Biochemist: The target is the N-terminal cleavage protein from Fusobacterium, possibly just one domain of it.

Target sequence: MSILVFSFLMNIAFVKYREFKELRDINEAKTKITEAFYLVSTTSLKQKTKQKLQLDLSAKKITISNKSLKTQEIKLPKDLIYFHTYTSNLNNLELSFTQNGNIAKSFSIYIFNRAKKVRYKISFYGFDRSKFLKINNYRKKKNNEISYSKISDYHKSTNEDRETFYKDWRKE

Starting binder: MIEIKIVDAEDVMNEDMEIYILEYIPISDMSGIYKVKLKNKKTGDEYIVELDFFHLEGFVFDNDIDEIKVQ

Co-folded model of the target and the binder:
């Protein structure tokens, strides 16, 4: 009897720990991603030169290298899963920033927890949408779960759930 | 008589708009265009615009649009 109660309490403690770690990891990831993009954007703008950023979401890292900045490797939390909408079939995405600090194409990075449930979205609005790089952060509401395949589908085709998809997010 | 204008969305979008998705035209992998009807709730004016996903996303949140409908 006491062994069963102890095991039950340990399970509750592990669930709470994992929830807190997930929230910390998401905040770390969004901060690192956002700051990396703004760093490269402001550098390209100040120096009036093209700059590059390598986004390797399978290796969960961002690499910045240019002549005026030391090569930086930014490690993202390993327990999260990342998906970008820039293009399919690329594990390592190289993004070019114009001499005005912008990117050519808008896209999003979706952040999933270890259970593959989406929790966060970062949208990058580039030259096709805005004169200057604009980054919006969106947190997933607790109204439903959205699968990886559903997110990919939203970016490729008309979907009947589209009316509710925008209700699933809160702008931070 | 119903008149539908094809215009740039930035010229007409505001918080009074209802948004109706009429069609989605895939262009390439992870890219496409929504054909969208905008209806001003106060004037009744209707417009047809073409938006990619990110333009639609930005307008929805920038203008606090409550719902998007698919027709």
């Amino acid at each position: 009897m006491s062994i069963l109660v102890f095991s039950f309490l340990m399970n509750i403690a592990f669930v709470k720990y994992r929830e807190f770690k997930e929230l910390r990891d998401i905040n770390e990831a969004k901060t690192k991603i956002t700051e990396a993009f703004y760093l490269v954007s402001t550098t390209s703008l100040k120096q009036k030169t093209k700059q590059k950023l390598q986004l390797d979401l399978s290796a969960k890292k961002i690499t910045i290298s240019n002549k005026s900045l030391k090569t930086q490797e930014i490690k993202l939390p390993k327990d999260l899963i990342y998906f970008h909408t820039y293009t399919s079939n690329l594990n390592n995405l190289e993004l070019s920033f114009t001499q005005n600090g912008n990117i050519a194409k808008s896209f999003s990075i979706y952040i999933f927890n270890r259970a593959k449930k989406v929790r966060y979205k970062i949208s990058f609005y580039g030259f096709d949408r805005s004169k200057f790089l604009k980054i919006n952060n969106y947190r997933k509401k607790k109204n439903n779960e959205i699968s990886y395949s559903k997110i990919s589908d939203y970016h490729k085709s008309t979907n009947e759930d589209r009316e509710t998809f925008y209700k699933d997010w809160r702008k931070e | 008589m119903i008149e539908i204008k094809i215009v740039d969305a930035e010229d007409v979008m505001n918080e009074d708009m209802e948004i109706y998705i009429l069609e989605y035209i895939p262009i390439s992998d992870m890219s496409g265009i929504y054909k969208v009807k905008l209806k001003n709730k106060k004037t009744g004016d209707e417009y047809i615009v073409e938006l990619d996903f990110f333009h639609l996303e930005g307008f929805v949140f920038d203008n606090d649009i409550d719902e998007i409908k698919v027709q």

Structural biologist: Every structure and outcome here is a prediction model's view of the interface, not a laboratory measurement.

Biochemist: Round one mutates the binder with E57→M + E67→D. Helical E57 salt-bridges target K121, hydrogen-bonds S123 and Y125, and touches Y138 and Y166; E67 has no stable contact. Improvement or regression?

Structural biologist: A large predicted regression, with no reliable docking. Methionine cannot form that salt bridge, a plausible cause, though both mutations arrive together.

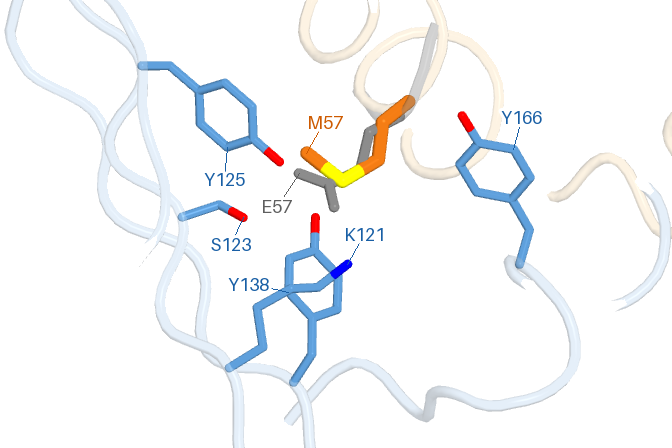
E57→M overlaid on the parent pose near target K121, S123 and Y125, with the old side chain gray, the new orange and target residues blue. Only one of the repeated predictions is pictured each time, with dashes for its possible hydrogen bonds; the text follows the consensus of the predictions, so the two can differ.

Biochemist: E23→M + E57→D changes a noncontacting strand residue and that same glutamate. Is binding up, down or flat?

Structural biologist: Down, in the prediction, and the pose is uncertain. Aspartate keeps the charge but may be too short for E57's partners.

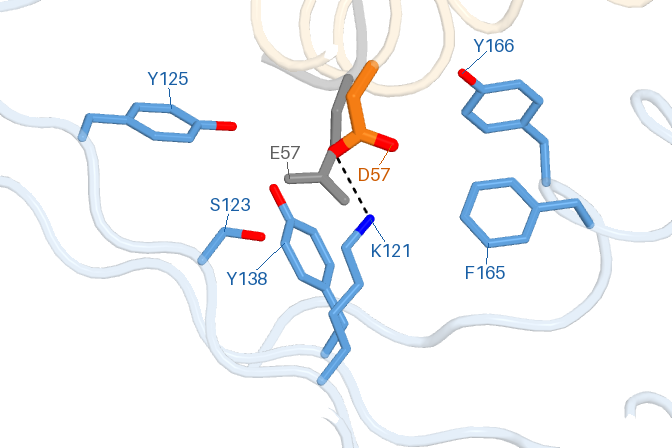
E57→D with target K121, S123 and Y125.

Biochemist: In Y34→I + F54→R, strand residue Y34 hydrogen-bonds target R162, and helical F54 lies against S106, F107, Y125 and H155. True or false: this binds less tightly.

Structural biologist: True, far less in the model, with no dependable pose. Isoleucine cannot make that hydrogen bond, and arginine may fit poorly; either could matter.

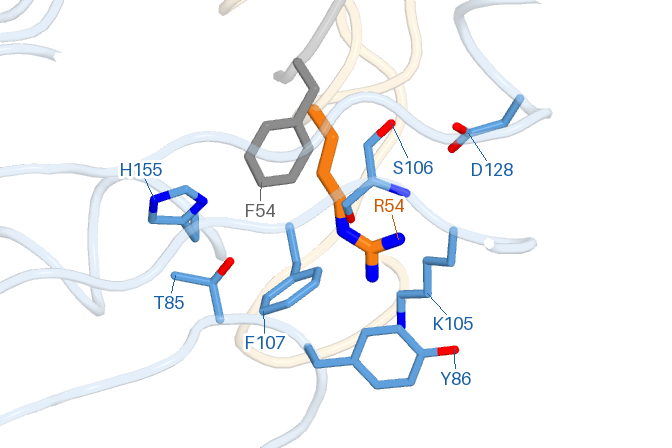
F54→R overlaid on the parent pose near target S106, F107 and H155.

Biochemist: With S31→N + I68→V, loop residue S31 grazes target H155, and strand residue I68 rests on Y166. What affinity change is expected?

Structural biologist: An expected increase, making this the parent sequence. Both contacts persist, and binder M30 gains a backbone hydrogen bond to target H155. The loop may sit better, but neither mutation is isolated.

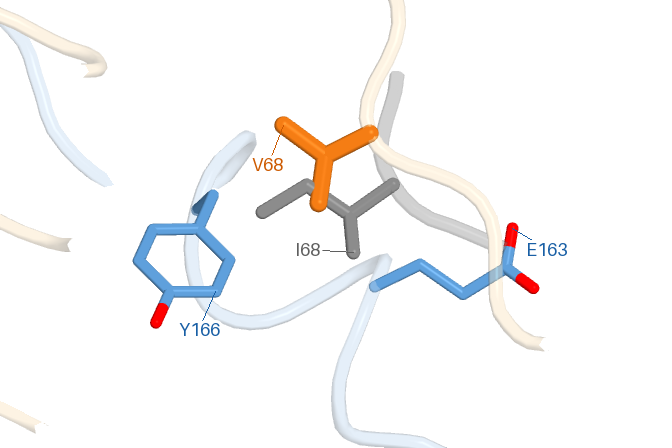
I68→V with target E163 and Y166.

Biochemist: Does F54→M + F61→Y improve the binder? F54 occupies its site by target F107, and helical F61 meets Y138, Y166, W169 and K171.

Structural biologist: It appears not; predicted binding worsens. M54 hydrogen-bonds target Y125 through its backbone, and Y61 bonds to the backbone of Y166 and W169. But binder E57 loses its bond to Y125 and M30 its bond to H155, perhaps outweighing the gains.

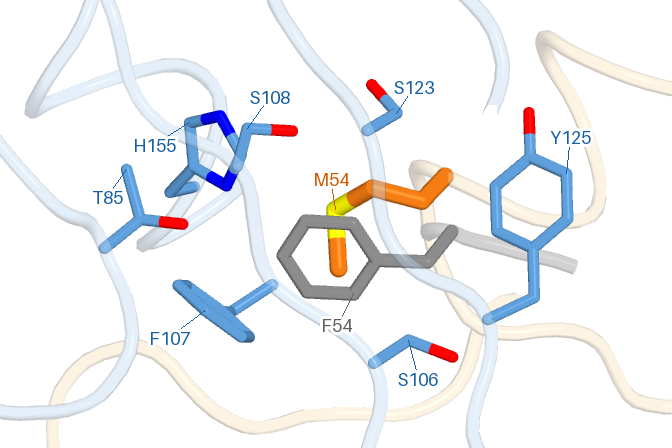
F54→M with target S106, F107, S123 and Y125.

Biochemist: Next is D29→Q + E57→M. Loop residue D29 hydrogen-bonds target S88 and salt-bridges K156, while E57 pairs with K121. Better or worse?

Structural biologist: Much worse, by prediction, and no clear binding mode emerges. Both charges disappear, but the recurring loss whenever E57 changes suggests that glutamate matters.

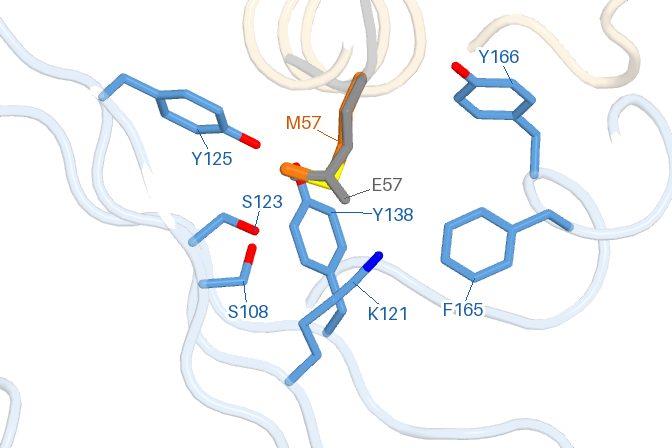
E57→M overlaid on the parent pose near target K121, S123 and Y138.

Biochemist: For M30→L + F53→T, loop residue M30 contacts target F83, T85 and H155, and helical F53 contacts Y154, H155 and F165. Up, down or flat?

Structural biologist: Sharply down in the model, and the binder shifts. L30 only brushes target H155, and T53 makes no lasting contact. This partly aromatic surface probably needs longer or larger hydrophobic side chains.

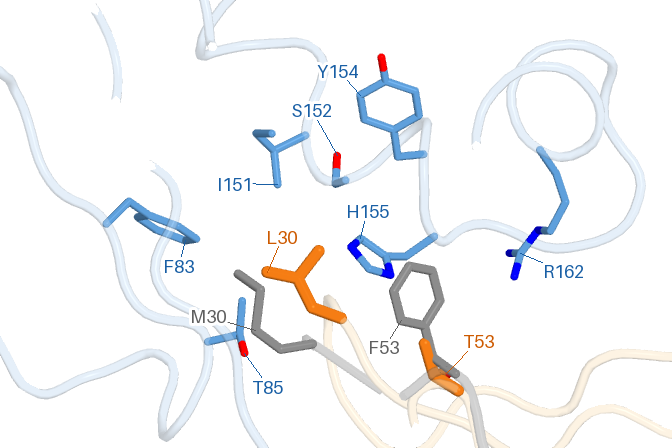
M30→L + F53→T with target F83, T85, Y154 and H155.

Biochemist: In Y24→K + V68→I, strand residue Y24 hydrogen-bonds the target's H155 backbone and touches S157 and T158; V68 touches Y166. True or false: binding weakens.

Structural biologist: True, as predicted. K24 salt-bridges target D161 and E163, and I68 adds F165, but the pose moves and contacts elsewhere break. The acidic patch may pull lysine away from tyrosine's site.

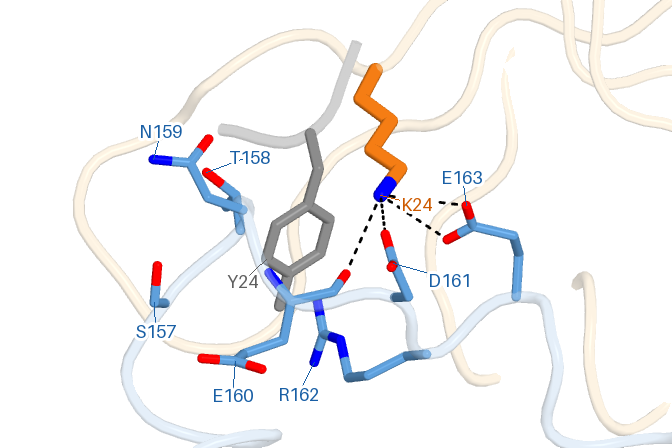
Y24→K with target E160, D161 and E163.

Biochemist: L56→M + D62→Q alters the binding helix. L56 touches target Y166; D62 salt-bridges K134 and K171 and hydrogen-bonds N136. What should affinity do?

Structural biologist: A large decrease is predicted, without a trustworthy pose. Those lysines likely want a negative partner, although L56→M could contribute.

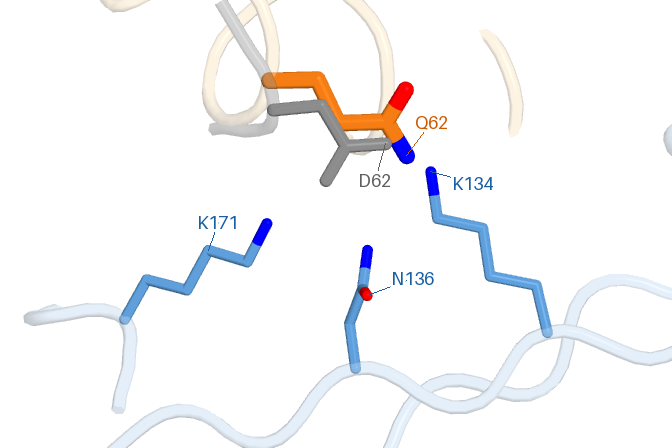
D62→Q with target K134, N136 and K171.

Biochemist: Does F53→R + L56→I help? F53 sits against target Y154, H155 and F165, and L56 against Y166.

Structural biologist: Apparently not; modelled binding weakens. R53 keeps only target Y154, hydrogen-bonding its backbone, and I56 loses steady contact. Reduced hydrophobic packing is the likely cost.

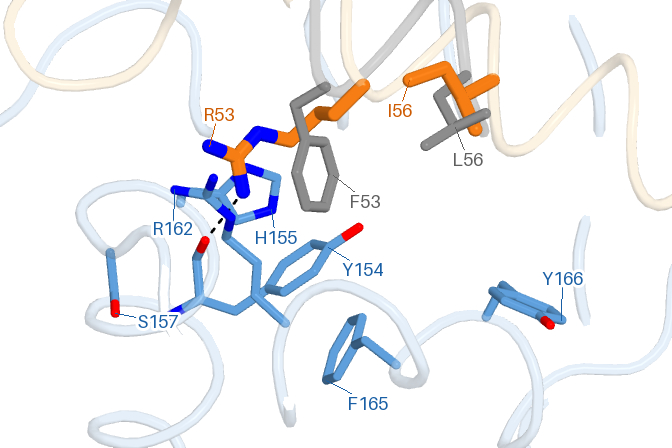
F53→R + L56→I with target Y154, H155, F165 and Y166.

Biochemist: With D52→W + V70→H, loop residue D52 salt-bridges target R129, and strand residue V70 touches E163 and bonds to it through the backbone. Improvement or regression?

Structural biologist: A severe predicted regression, leaving the placement unresolved. Lost charge or added bulk could be responsible.

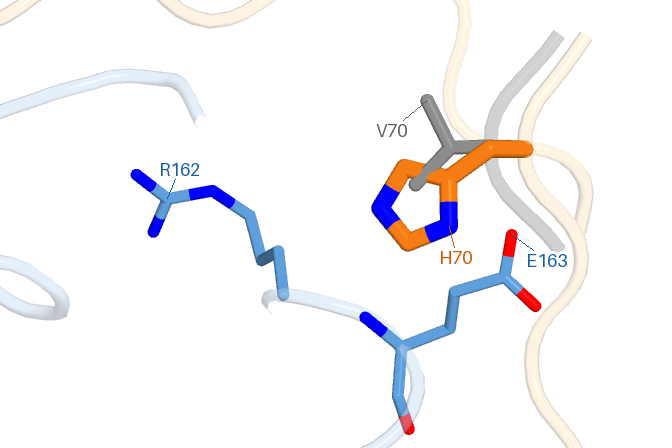
V70→H overlaid on the parent pose near target R162 and E163.

Biochemist: H55→Q changes a helical residue that touches and hydrogen-bonds target R129. Which way does binding go?

Structural biologist: Up, the model predicts, so this becomes the parent sequence. Q55 rests against target F127, and binder E10 gains a salt bridge to K131. Glutamine earns the credit, perhaps by letting the binder settle differently against that loop.

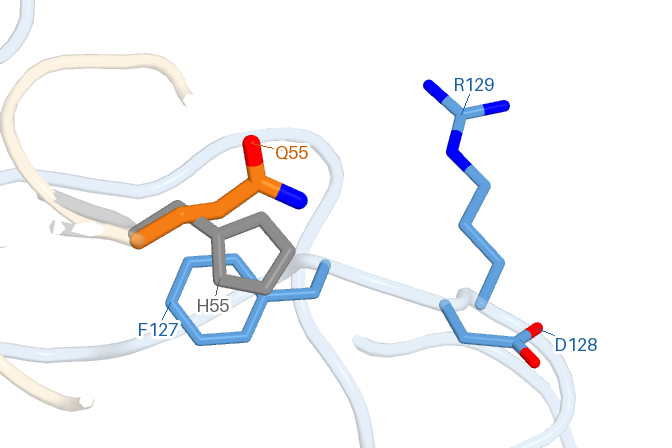
H55→Q with target F127, D128 and R129.

Biochemist: E10→F + Y24→R replaces that salt-bridging helical glutamate and the tyrosine bonded to target H155. True or false: binding is looser.

Structural biologist: True, in the prediction. F10 lies against target R129, R24 pairs with E163, and binder M30 loses its bond to H155. As with lysine, a new salt bridge may not compensate for the tyrosine.

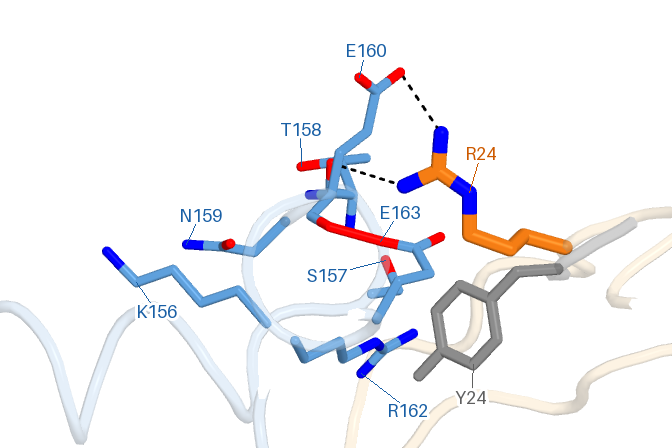
Y24→R with target K156, T158 and E163.

Biochemist: In E10→F + F54→E, E10 pairs with target K131, and F54 contacts S106, F107, Y125 and H155. What is the expected change?

Structural biologist: A predicted increase, and this is now the parent sequence. F10 packs against target F127, while E54 retains S106 and F107 and hydrogen-bonds the side chain and backbone of S108. That serine-lined site may suit an acceptor, which arginine and methionine supply poorly, though F10 may share the credit.

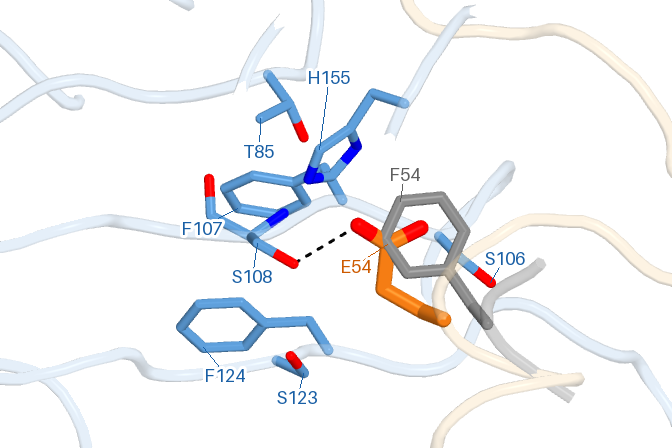
F54→E with target S106, F107, S108 and S123.

Biochemist: Is D29→Y an improvement? D29 currently hydrogen-bonds target S88 at both side chain and backbone.

Structural biologist: It appears not; predicted binding is about equal, so the parent sequence stays. Y29 spreads across target T85 through S88, and that packing may offset the lost bonds.

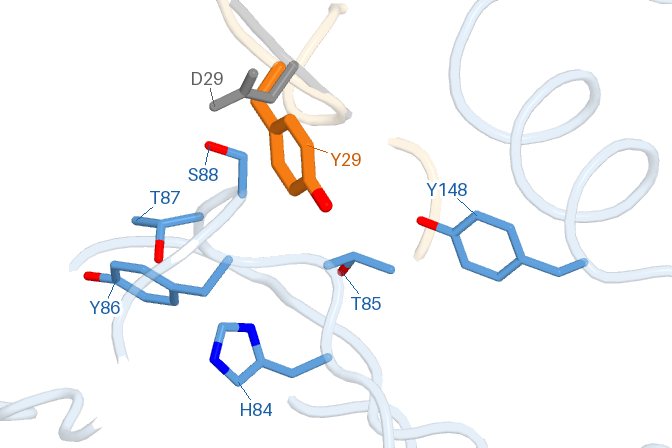
D29→Y with target T85, Y86, T87 and S88.

Biochemist: For G32→A + G58→M, loop residue G32 has no persistent contact, and helical G58 bonds to target Y125 through its backbone. Better or worse?

Structural biologist: Worse, as modelled. A32 skims target H155, and M58 reaches Y125, F127 and K134, but binder Y24 and D29 lose bonds to the target backbone. Added bulk may disturb the fit.

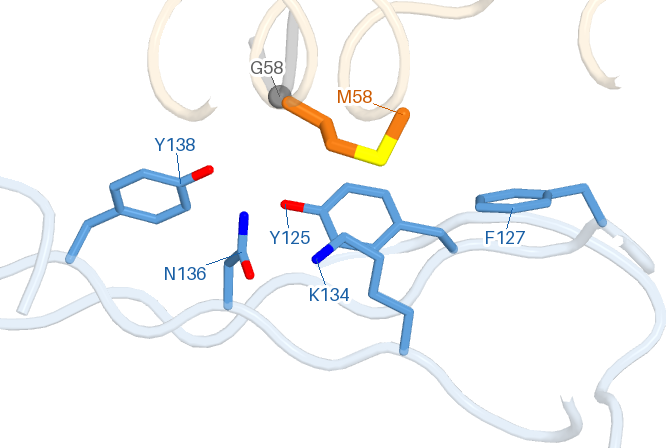
G58→M with target Y125, F127 and K134.

Biochemist: K5→D + N14→T changes loop residues with no regular target contact. Up, down or flat?

Structural biologist: Predicted binding goes down. D5 gains a salt bridge to target R129, T14 stays clear, and binder M30 trades Y148 for F83. The contacts don't explain the decline.

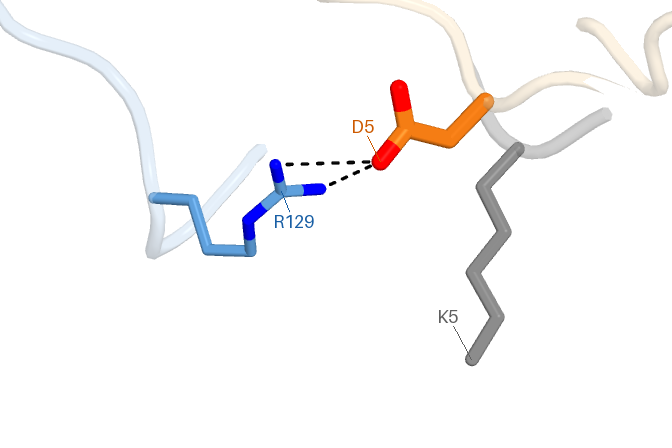
K5→D with target R129.

Biochemist: With Y24→R + V68→I, Y24 lies along target H155, K156 and S157, while V68 touches Y166 and bonds to E163 through its backbone. True or false: affinity falls.

Structural biologist: True, according to the model. R24 salt-bridges target E160 and E163, and I68 keeps Y166 but loses the backbone bond. Every variant replacing Y24 with a basic residue fares worse, suggesting tyrosine suits this site, though each carries another mutation.

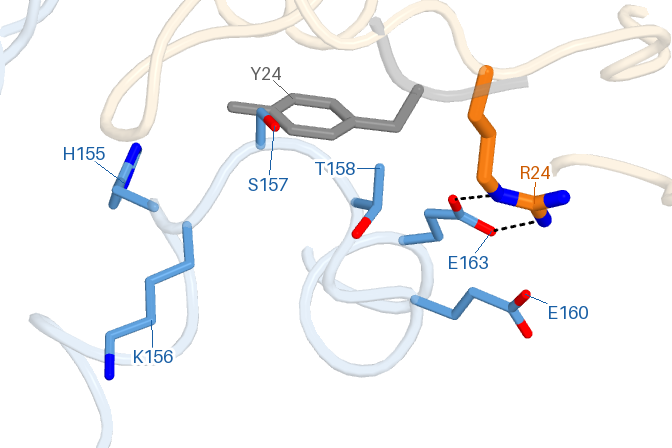
Y24→R with target H155, E160 and E163.

Biochemist: Which design is best overall, and what does this target want?

Structural biologist: The best carries E10→F + S31→N + F54→E + H55→Q + I68→V. It is predicted to bind far better than the start, with a confidently modelled interface.

Final binder: MIEIKIVDAFDVMNEDMEIYILEYIPISDMNGIYKVKLKNKKTGDEYIVELDFEQLEGFVFDNDIDEVKVQ

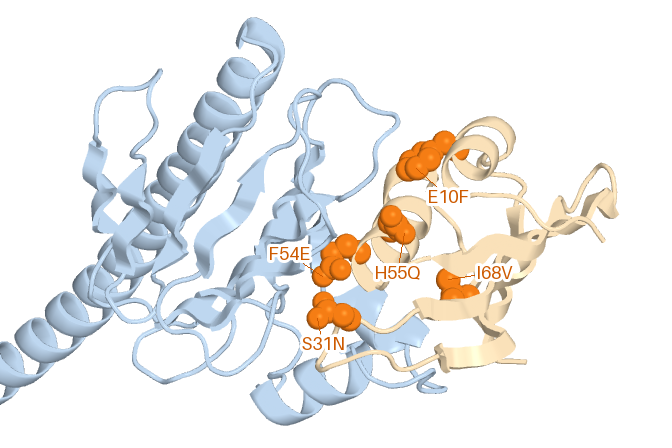
The final complex, target pale blue and binder pale orange, with side chains that differ from the start as orange spheres.

Structural biologist: The predictions favor a binder helix with well-placed acids: E57 for target K121 and S123, D62 for K134 and K171, and probably E54 for S108. They also favor glutamine at 55, beside the target's G126.

Large hydrophobic side chains appear to carry the packing: binder M30 and F53 around target H155, F61 against Y138, Y166 and W169, and possibly F10 on F127. Binder tyrosines 24 and 34 add hydrogen bonds to the target's backbone around H155, while position 29 accepts aspartate or tyrosine.

Although mostly based on paired mutations, the predictions argue against shortening or neutralizing E57, neutralizing D62, replacing F53 with polar residues, enlarging the glycines at 32 and 58, or trading Y24 for a positive charge. An added salt bridge does not ensure better predicted binding when established contacts are lost.